The target, a ricin B lectin domain-containing protein from Cercospora, is represented by this sequence: MSDFVGAGTYLIAGAKFPNMFIDLNNGNKQDGTKLSAWDNSKSANAHWQVGYANVGKTGKEEYLLLNRASGTYLTVSDKGKEVTCTTQSPLNDVTRWNIIPLRNGTGRYWIAPVSNKTLGLHMAGGNGSKGSQIHTWSAAGDSNEMSQWYLYAVEGVPQNFPDTAKGSPPK

Our starting design is a 79-residue minibinder: MKNSNFERMAYAVQQASDEDFESFLEALRRDKGRFPYLDGYSLEQIEAVLRTVRDYARRQGVAPPVQADVPLAERLAEL

Backbone model:
Amino acid sequence: MSDFVGAGTYLIAGAKFPNMFIDLNNGNKQDGTKLSAWDNSKSANAHWQVGYANVGKTGKEEYLLLNRASGTYLTVSDKGKEVTCTTQSPLNDVTRWNIIPLRNGTGRYWIAPVSNKTLGLHMAGGNGSKGSQIHTWSAAGDSNEMSQWYLYAVEGVPQNFPDTAKGSPPK
Amino acid sequence: MKNSNFERMAYAVQQASDEDFESFLEALRRDKGRFPYLDGYSLEQIEAVLRTVRDYARRQGVAPPVQADVPLAERLAEL
């Protein structure tokens, strides 16, 4: 069950394999560093500062996902498949994400890039193995649990720090 | 890596003092046309994103510079 209430610091757990979290490889600050499924919930590599970036032109809430180890943004490539962390502008559509509830009683979410709404974050391989690549995949079809996520609040880390922007959406 | 005006703005905003940053936001609200590379974004979205960027920089231990020679708004109007 997800703890998501908007801006805050979260683990992003695979819905099918909820002990596997989106983890920035080695916490590396280098632009283009890739993401893996990894089972260390206490590592800053797996901690994501989810920052509210107001409502886009489509009327959907947009978020930045900043890795706490690196200070870099979750970023989708121009072609939409590869996901890395980069220092690219937070005003570039490739660094902003929609966090969309499935609304089927599971408390699960799709996490879709603003730059390409047909895709969503996906754990490759189907097996939930440590080191499985995190990338984007067709988000269509709510039967694909490898594209579904739980967001768990990280204990002992401030949750509302990024939510300082004016114009916060109504509840 | 710093190939766009957005990246240059984000970097400068991260480094600015609170006073300099709030003065820039006021300049932006007063005359957004001074910053044409921000066309296509609402003032509300720009402000939300820039505050988020600064909050993240603070948590990563990036300290603002002691003194900027030129106000942030003037530097960013030249991009």

The site runs across target strands bearing Q49, G51, L64, L66 and Y73. Surrounding loops add nonpolar P90, L91 and F161, and charged D31 and R68. Every structure and every effect on binding here is a computational judgment, not a measurement.

## Round 1

We swap R to H at position 29, V to S at position 53 and R to H at position 59. Predicted binding trails that of the starting design. Neither version is placed reliably on the target, so contacts cannot tell us why.

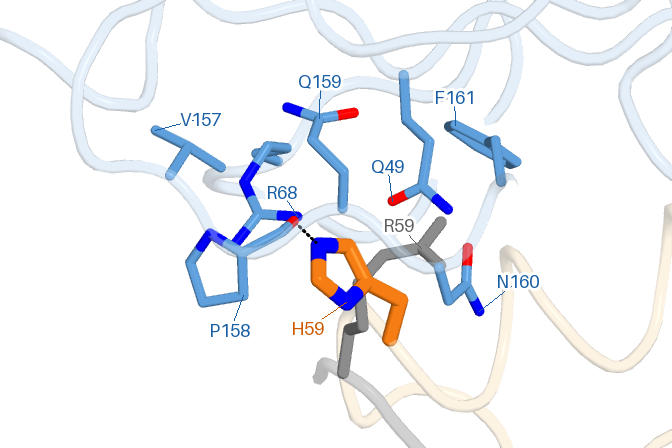
R to H at binder position 59, old side chain gray and new orange, with target residues including Q49, R68 and F161 in blue. Dashes in these pictures mark polar contacts in a single prediction; only those that persist from model to model count as bonds in the text.

## Round 2

Next come Y to F at position 41, E to R at position 44 and T to S at position 52. The prediction classes this set as affinity-reducing. We still have no dependable contacts to interpret.

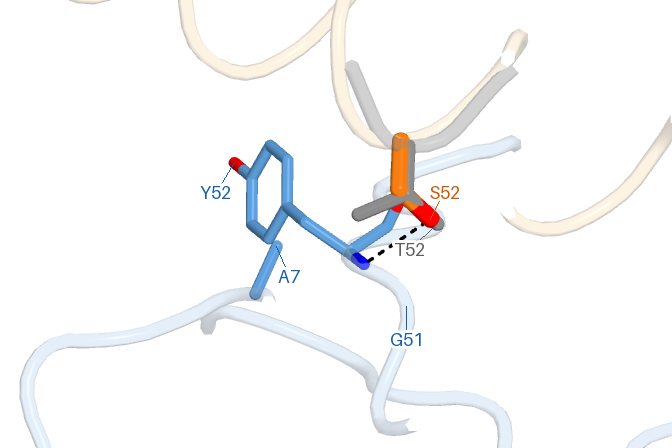
T to S at position 52, with target A7, G51 and Y52 and the old binder overlaid on the new pose.

## Round 3

We try E to W at position 7, R to E at position 51 and D to Y at position 55. Computed binding is a regression from the start. The placement remains uncertain, leaving this loss unexplained too.

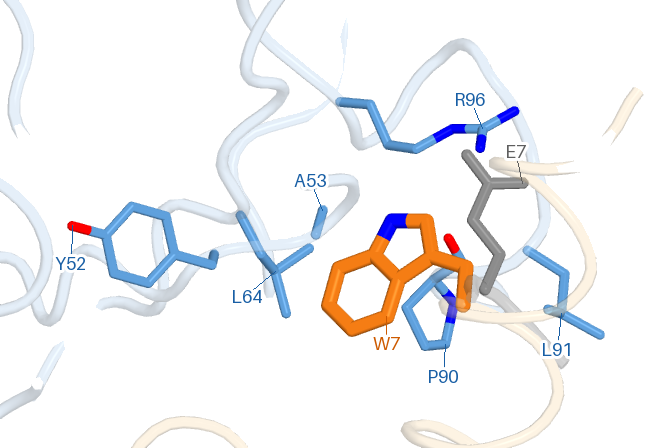
E to W at position 7, with target L64, P90 and L91 and the old binder overlaid on the new pose.

## Round 4

Given Y to L at position 56, the variant is expected to surpass the starting design in binding. A credible complex appears, with L56, on the binder's third helix, resting against target Q49, L64 and L66. Leucine plausibly suits this leucine-lined patch better than tyrosine with its polar hydroxyl. We carry it forward.

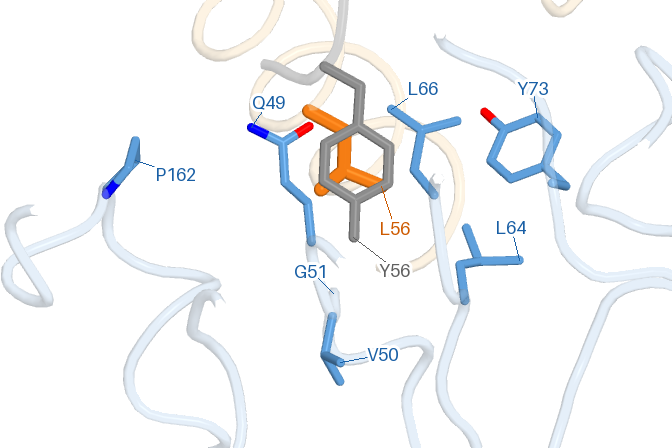
Y to L at position 56, with target Q49, L64 and L66.

## Round 5

In silico, D to R at position 55 should leave affinity about the same. Either side chain leans on target P162, which has no charge to favor one over the other. Binder Q60 loses hydrogen bonds to target Q49 and the N67 backbone, at no evident net cost. We keep the aspartate.

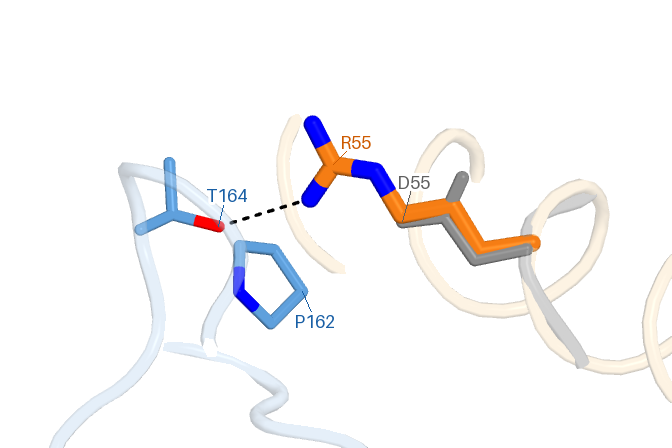
D to R at position 55, with target P162 and T164.

## Round 6

In the first helix, we swap F to Y at position 6. Predicted binding resembles that of the best design so far. Both rings lie against target S89, and the added hydroxyl finds no partner. The binder's G40 backbone gains a hydrogen bond to target K57, but the swap is not retained.

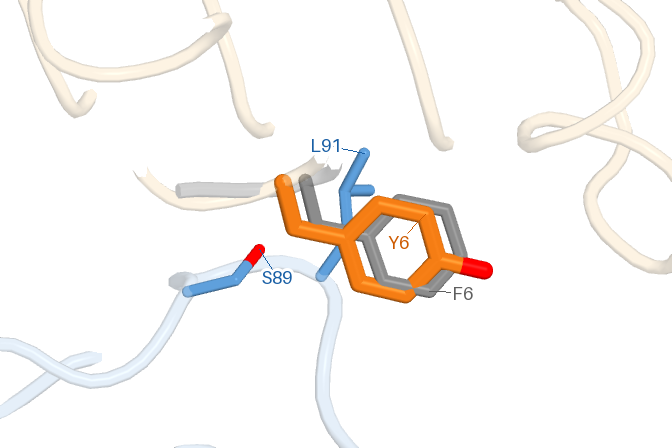
F to Y at position 6, with target S89 and L91.

## Round 7

Now we combine N to R at position 3, F to Y at position 6 and L to F at position 56. The prediction classes this as strongly affinity-enhancing, and all three go forward.

Where binder N3 had no stable partner, R3 forms a salt bridge with target D31 and touches Q88. Binder Y6 now hydrogen-bonds to target Y73 and extends its packing from S89 to Q88 and P90. Binder F56 keeps leucine's contacts and adds target V50, G51 and Y73, its broad ring probably using the room that glycine leaves.

The binder's M1 backbone also gains a hydrogen bond to target N92, while binder M9, Y41 and E44 give up interactions. Notice that tyrosine alone was neutral, so any benefit it brings seems to depend on its company. No single swap can take the credit.

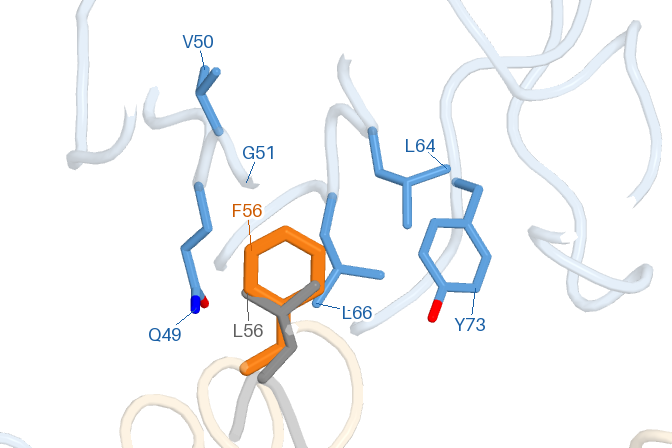
L to F at position 56, with target Q49, V50, G51, L64, L66 and Y73.

## Round 8

Back in the third helix, we swap T to F at position 52. Computed binding is a large regression from the best design so far. The threonine fits against target G51 and L64 and hydrogen-bonds to the Y52 backbone, whereas the variant has no reliable placement. Phenylalanine lacks the hydroxyl and is probably too bulky here.

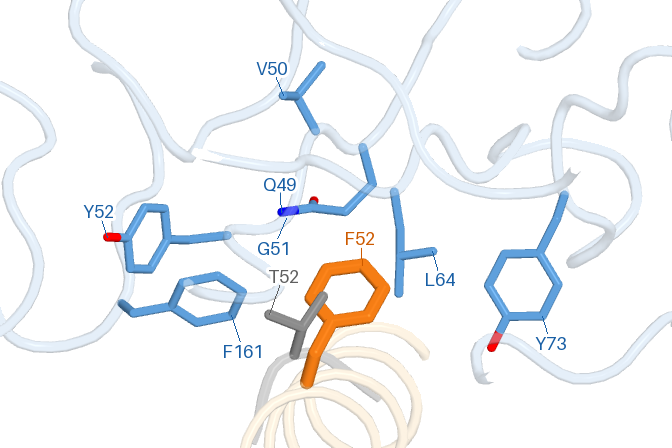
T to F at position 52, with target G51, Y52 and L64.

## Round 9

Given D to A at position 39, T to F at position 52 and D to R at position 55, binding is expected to fall far short of the best design so far. Neither aspartate has a lasting target contact in that design, yet no convincing complex survives. Losing the threonine is likely enough, as we just saw.

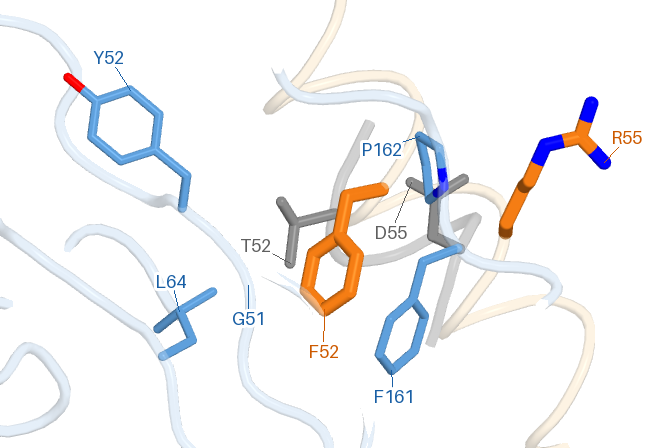
T to F at position 52 and D to R at position 55, with target G51, Y52, L64 and P162.

## Round 10

In silico, V to F at position 49 should lower affinity sharply. This third-helix valine nestles among target A53, P90 and L91, and with phenylalanine the binder's placement becomes uncertain. Both residues are hydrophobic, so size and shape are the likely problem.

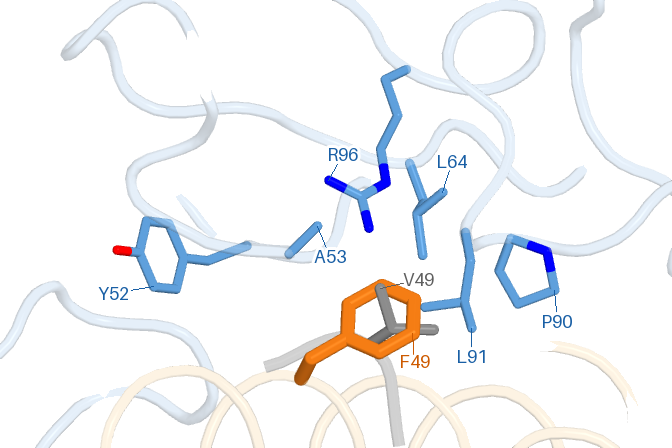
V to F at position 49, with target A53, P90 and L91.

## Round 11

We swap F to I at position 56. Predicted binding trails far behind the best design so far. The ring spans the target's strands from Q49 to Y73, while isoleucine yields no trustworthy complex. Leucine supported one in an earlier background, so beyond lost surface, isoleucine's branching near the backbone may suit this helix or patch poorly.

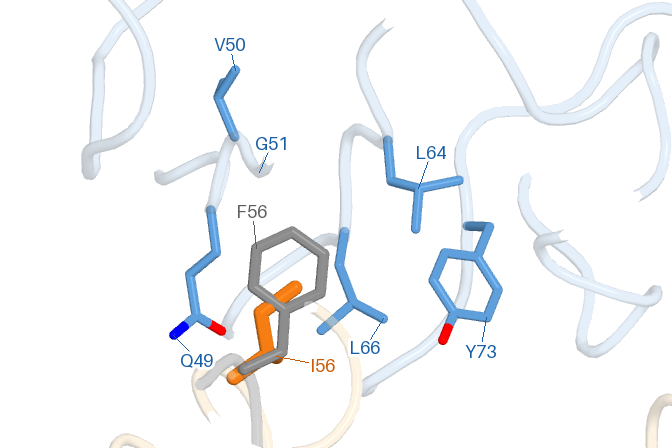
F to I at position 56, with target G51, L64, L66 and Y73.

## Round 12

We try L to F at position 38, R to F at position 59 and Q to E at position 60. The computed verdict is strongly affinity-reducing.

Locally, things look reasonable. In a binder loop, F38 meets target L91 more fully than leucine does. Binder E60 keeps the hydrogen bond to target Q49, trading L66 packing and an R68 backbone bond for a salt bridge with R68. Binder F59 adds target V157 and P158 but loses arginine's hydrogen bond to T9. Farther off, binder M1, R3 and Y6 all lose their polar links, which may outweigh the gains.

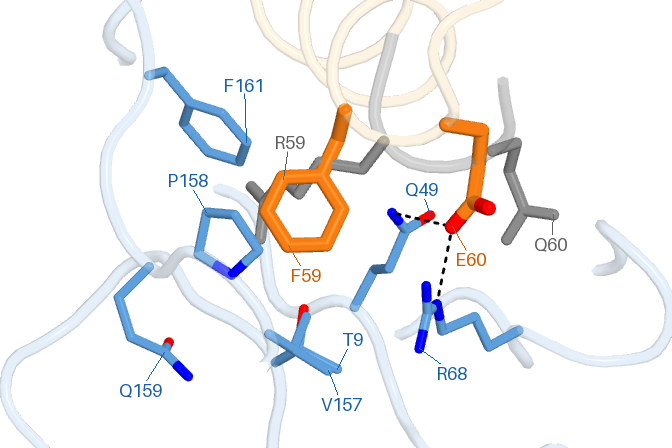
R to F at position 59 and Q to E at position 60, with target T9, Q49, R68 and F161.

## Round 13

Next are D to E at position 18, L to Y at position 38 and R to F at position 58. Modelled binding takes a large step backward. Position 18 stays out of contact, binder Y38 settles against target L91, and position 58 loses its glancing touch on target D163. The binder shifts, breaking its links to target D31, N92 and V50. That movement may explain the drop, though we cannot assign it to one swap.

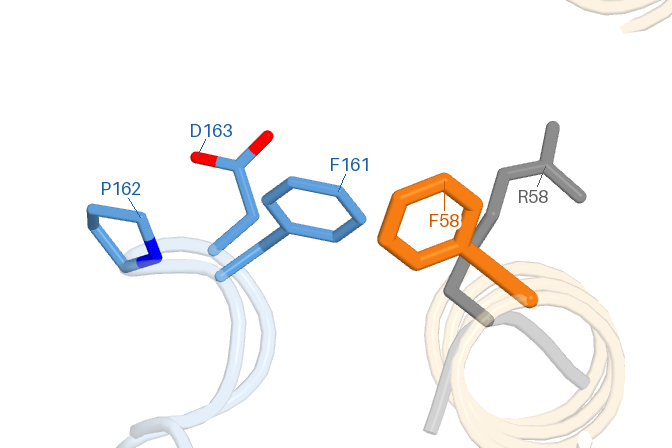
R to F at position 58, with target F161, P162 and D163.

## Round 14

Given Y to L at position 6, E to Q at position 7 and G to S at position 61, binding is expected to fall short of the best design so far. Binder L6 retains only target S89, and the hydrogen bonds to target Y73 and N92 disappear. Binder Q7 bonds to the backbone of target T87, which glutamate only grazes, while position 61 stays unengaged. That bond and fresh packing on target P90 apparently fail to compensate.

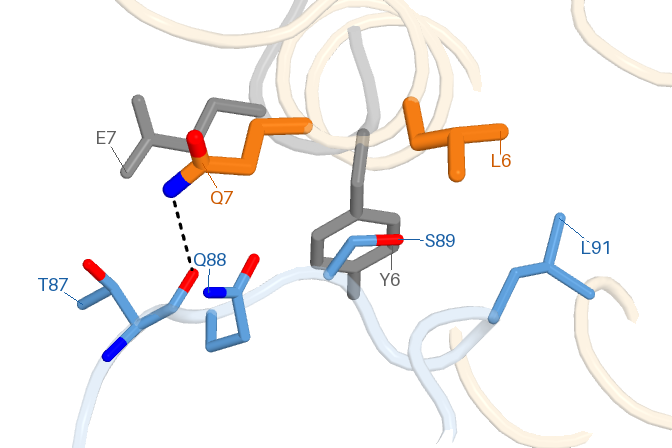
Y to L at position 6 and E to Q at position 7, with target T87, Q88 and S89 and the old binder overlaid on the new pose.

## Round 15

Take R to Y at position 3, V to W at position 49 and R to W at position 59. In silico, these should lower affinity greatly. The arginines that engage target D31 and T9 are gone, and no dependable placement remains. Tryptophan probably crowds position 49, as we inferred for phenylalanine, but the effects are not separated.

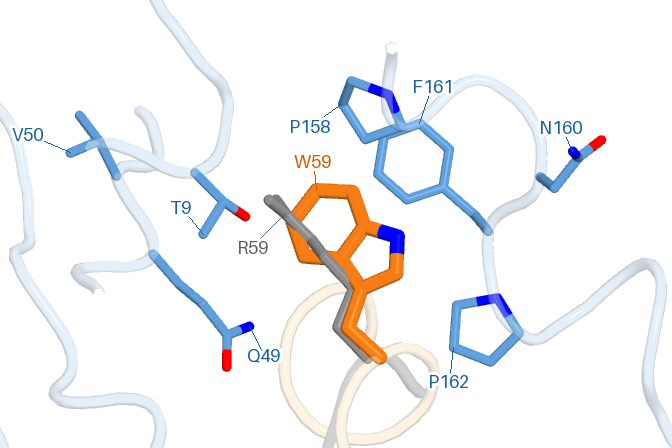
R to W at position 59, with target T9, Q49 and F161 and the variant overlaid on the earlier design's pose.

## Round 16

We swap R to F at position 3, R to E at position 59 and P to H at position 64. Predicted binding lags far behind the best design so far. Binder E59 hydrogen-bonds to target T9 and Q49 and pairs with R68, while binder position 64 stays out of contact. But binder F3 loses the salt bridge to target D31, and the bonds to target N92 and Y73 vanish too. As in round 12, a new salt bridge seems not to repay losses near the binder's N-terminus.

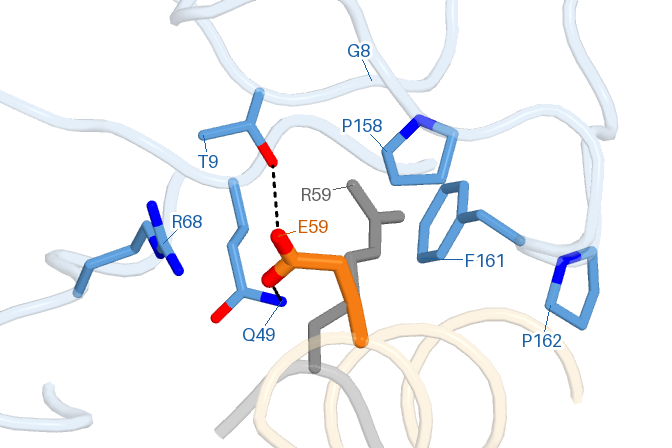
R to E at position 59, with target T9, Q49 and R68.

## What this target wants

The best design overall comes from round 7 and is predicted to bind far better than the start: MKRSNYERMAYAVQQASDEDFESFLEALRRDKGRFPYLDGYSLEQIEAVLRTVRDFARRQGVAPPVQADVPLAERLAEL

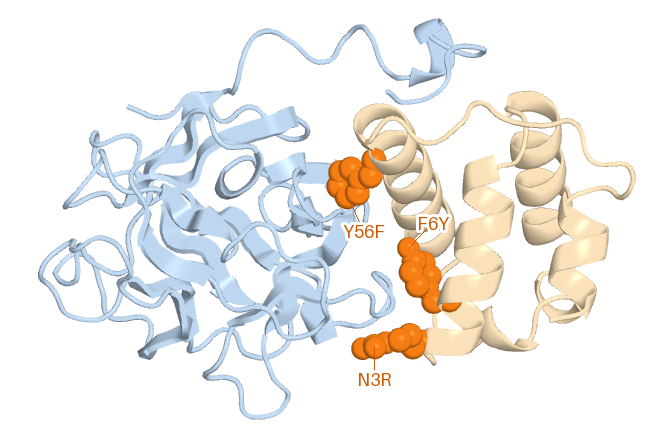
The final complex, target pale blue and binder pale orange, with the changed side chains R3, Y6 and F56 as orange spheres.

The predictions favor a third helix with compact residues where the fit looks tight: V49 against target A53, P90 and L91, and T52 bonding to the target's Y52 backbone. At position 56, they favor phenylalanine spread over the patch around target L64 and L66. Beside it, binder R59 and Q60 offer hydrogen bonds to target T9, Q49 and R68. On the first helix, they favor positive R3 facing target D31 and the hydroxyl-bearing ring of Y6 reaching target Y73, although support for these four polar residues comes from combined swaps.

The predictions argue against bulky aromatics at binder positions 49 and 52, against isoleucine or tyrosine at 56, and against gaining local contacts at the expense of the polar links near the binder's N-terminus.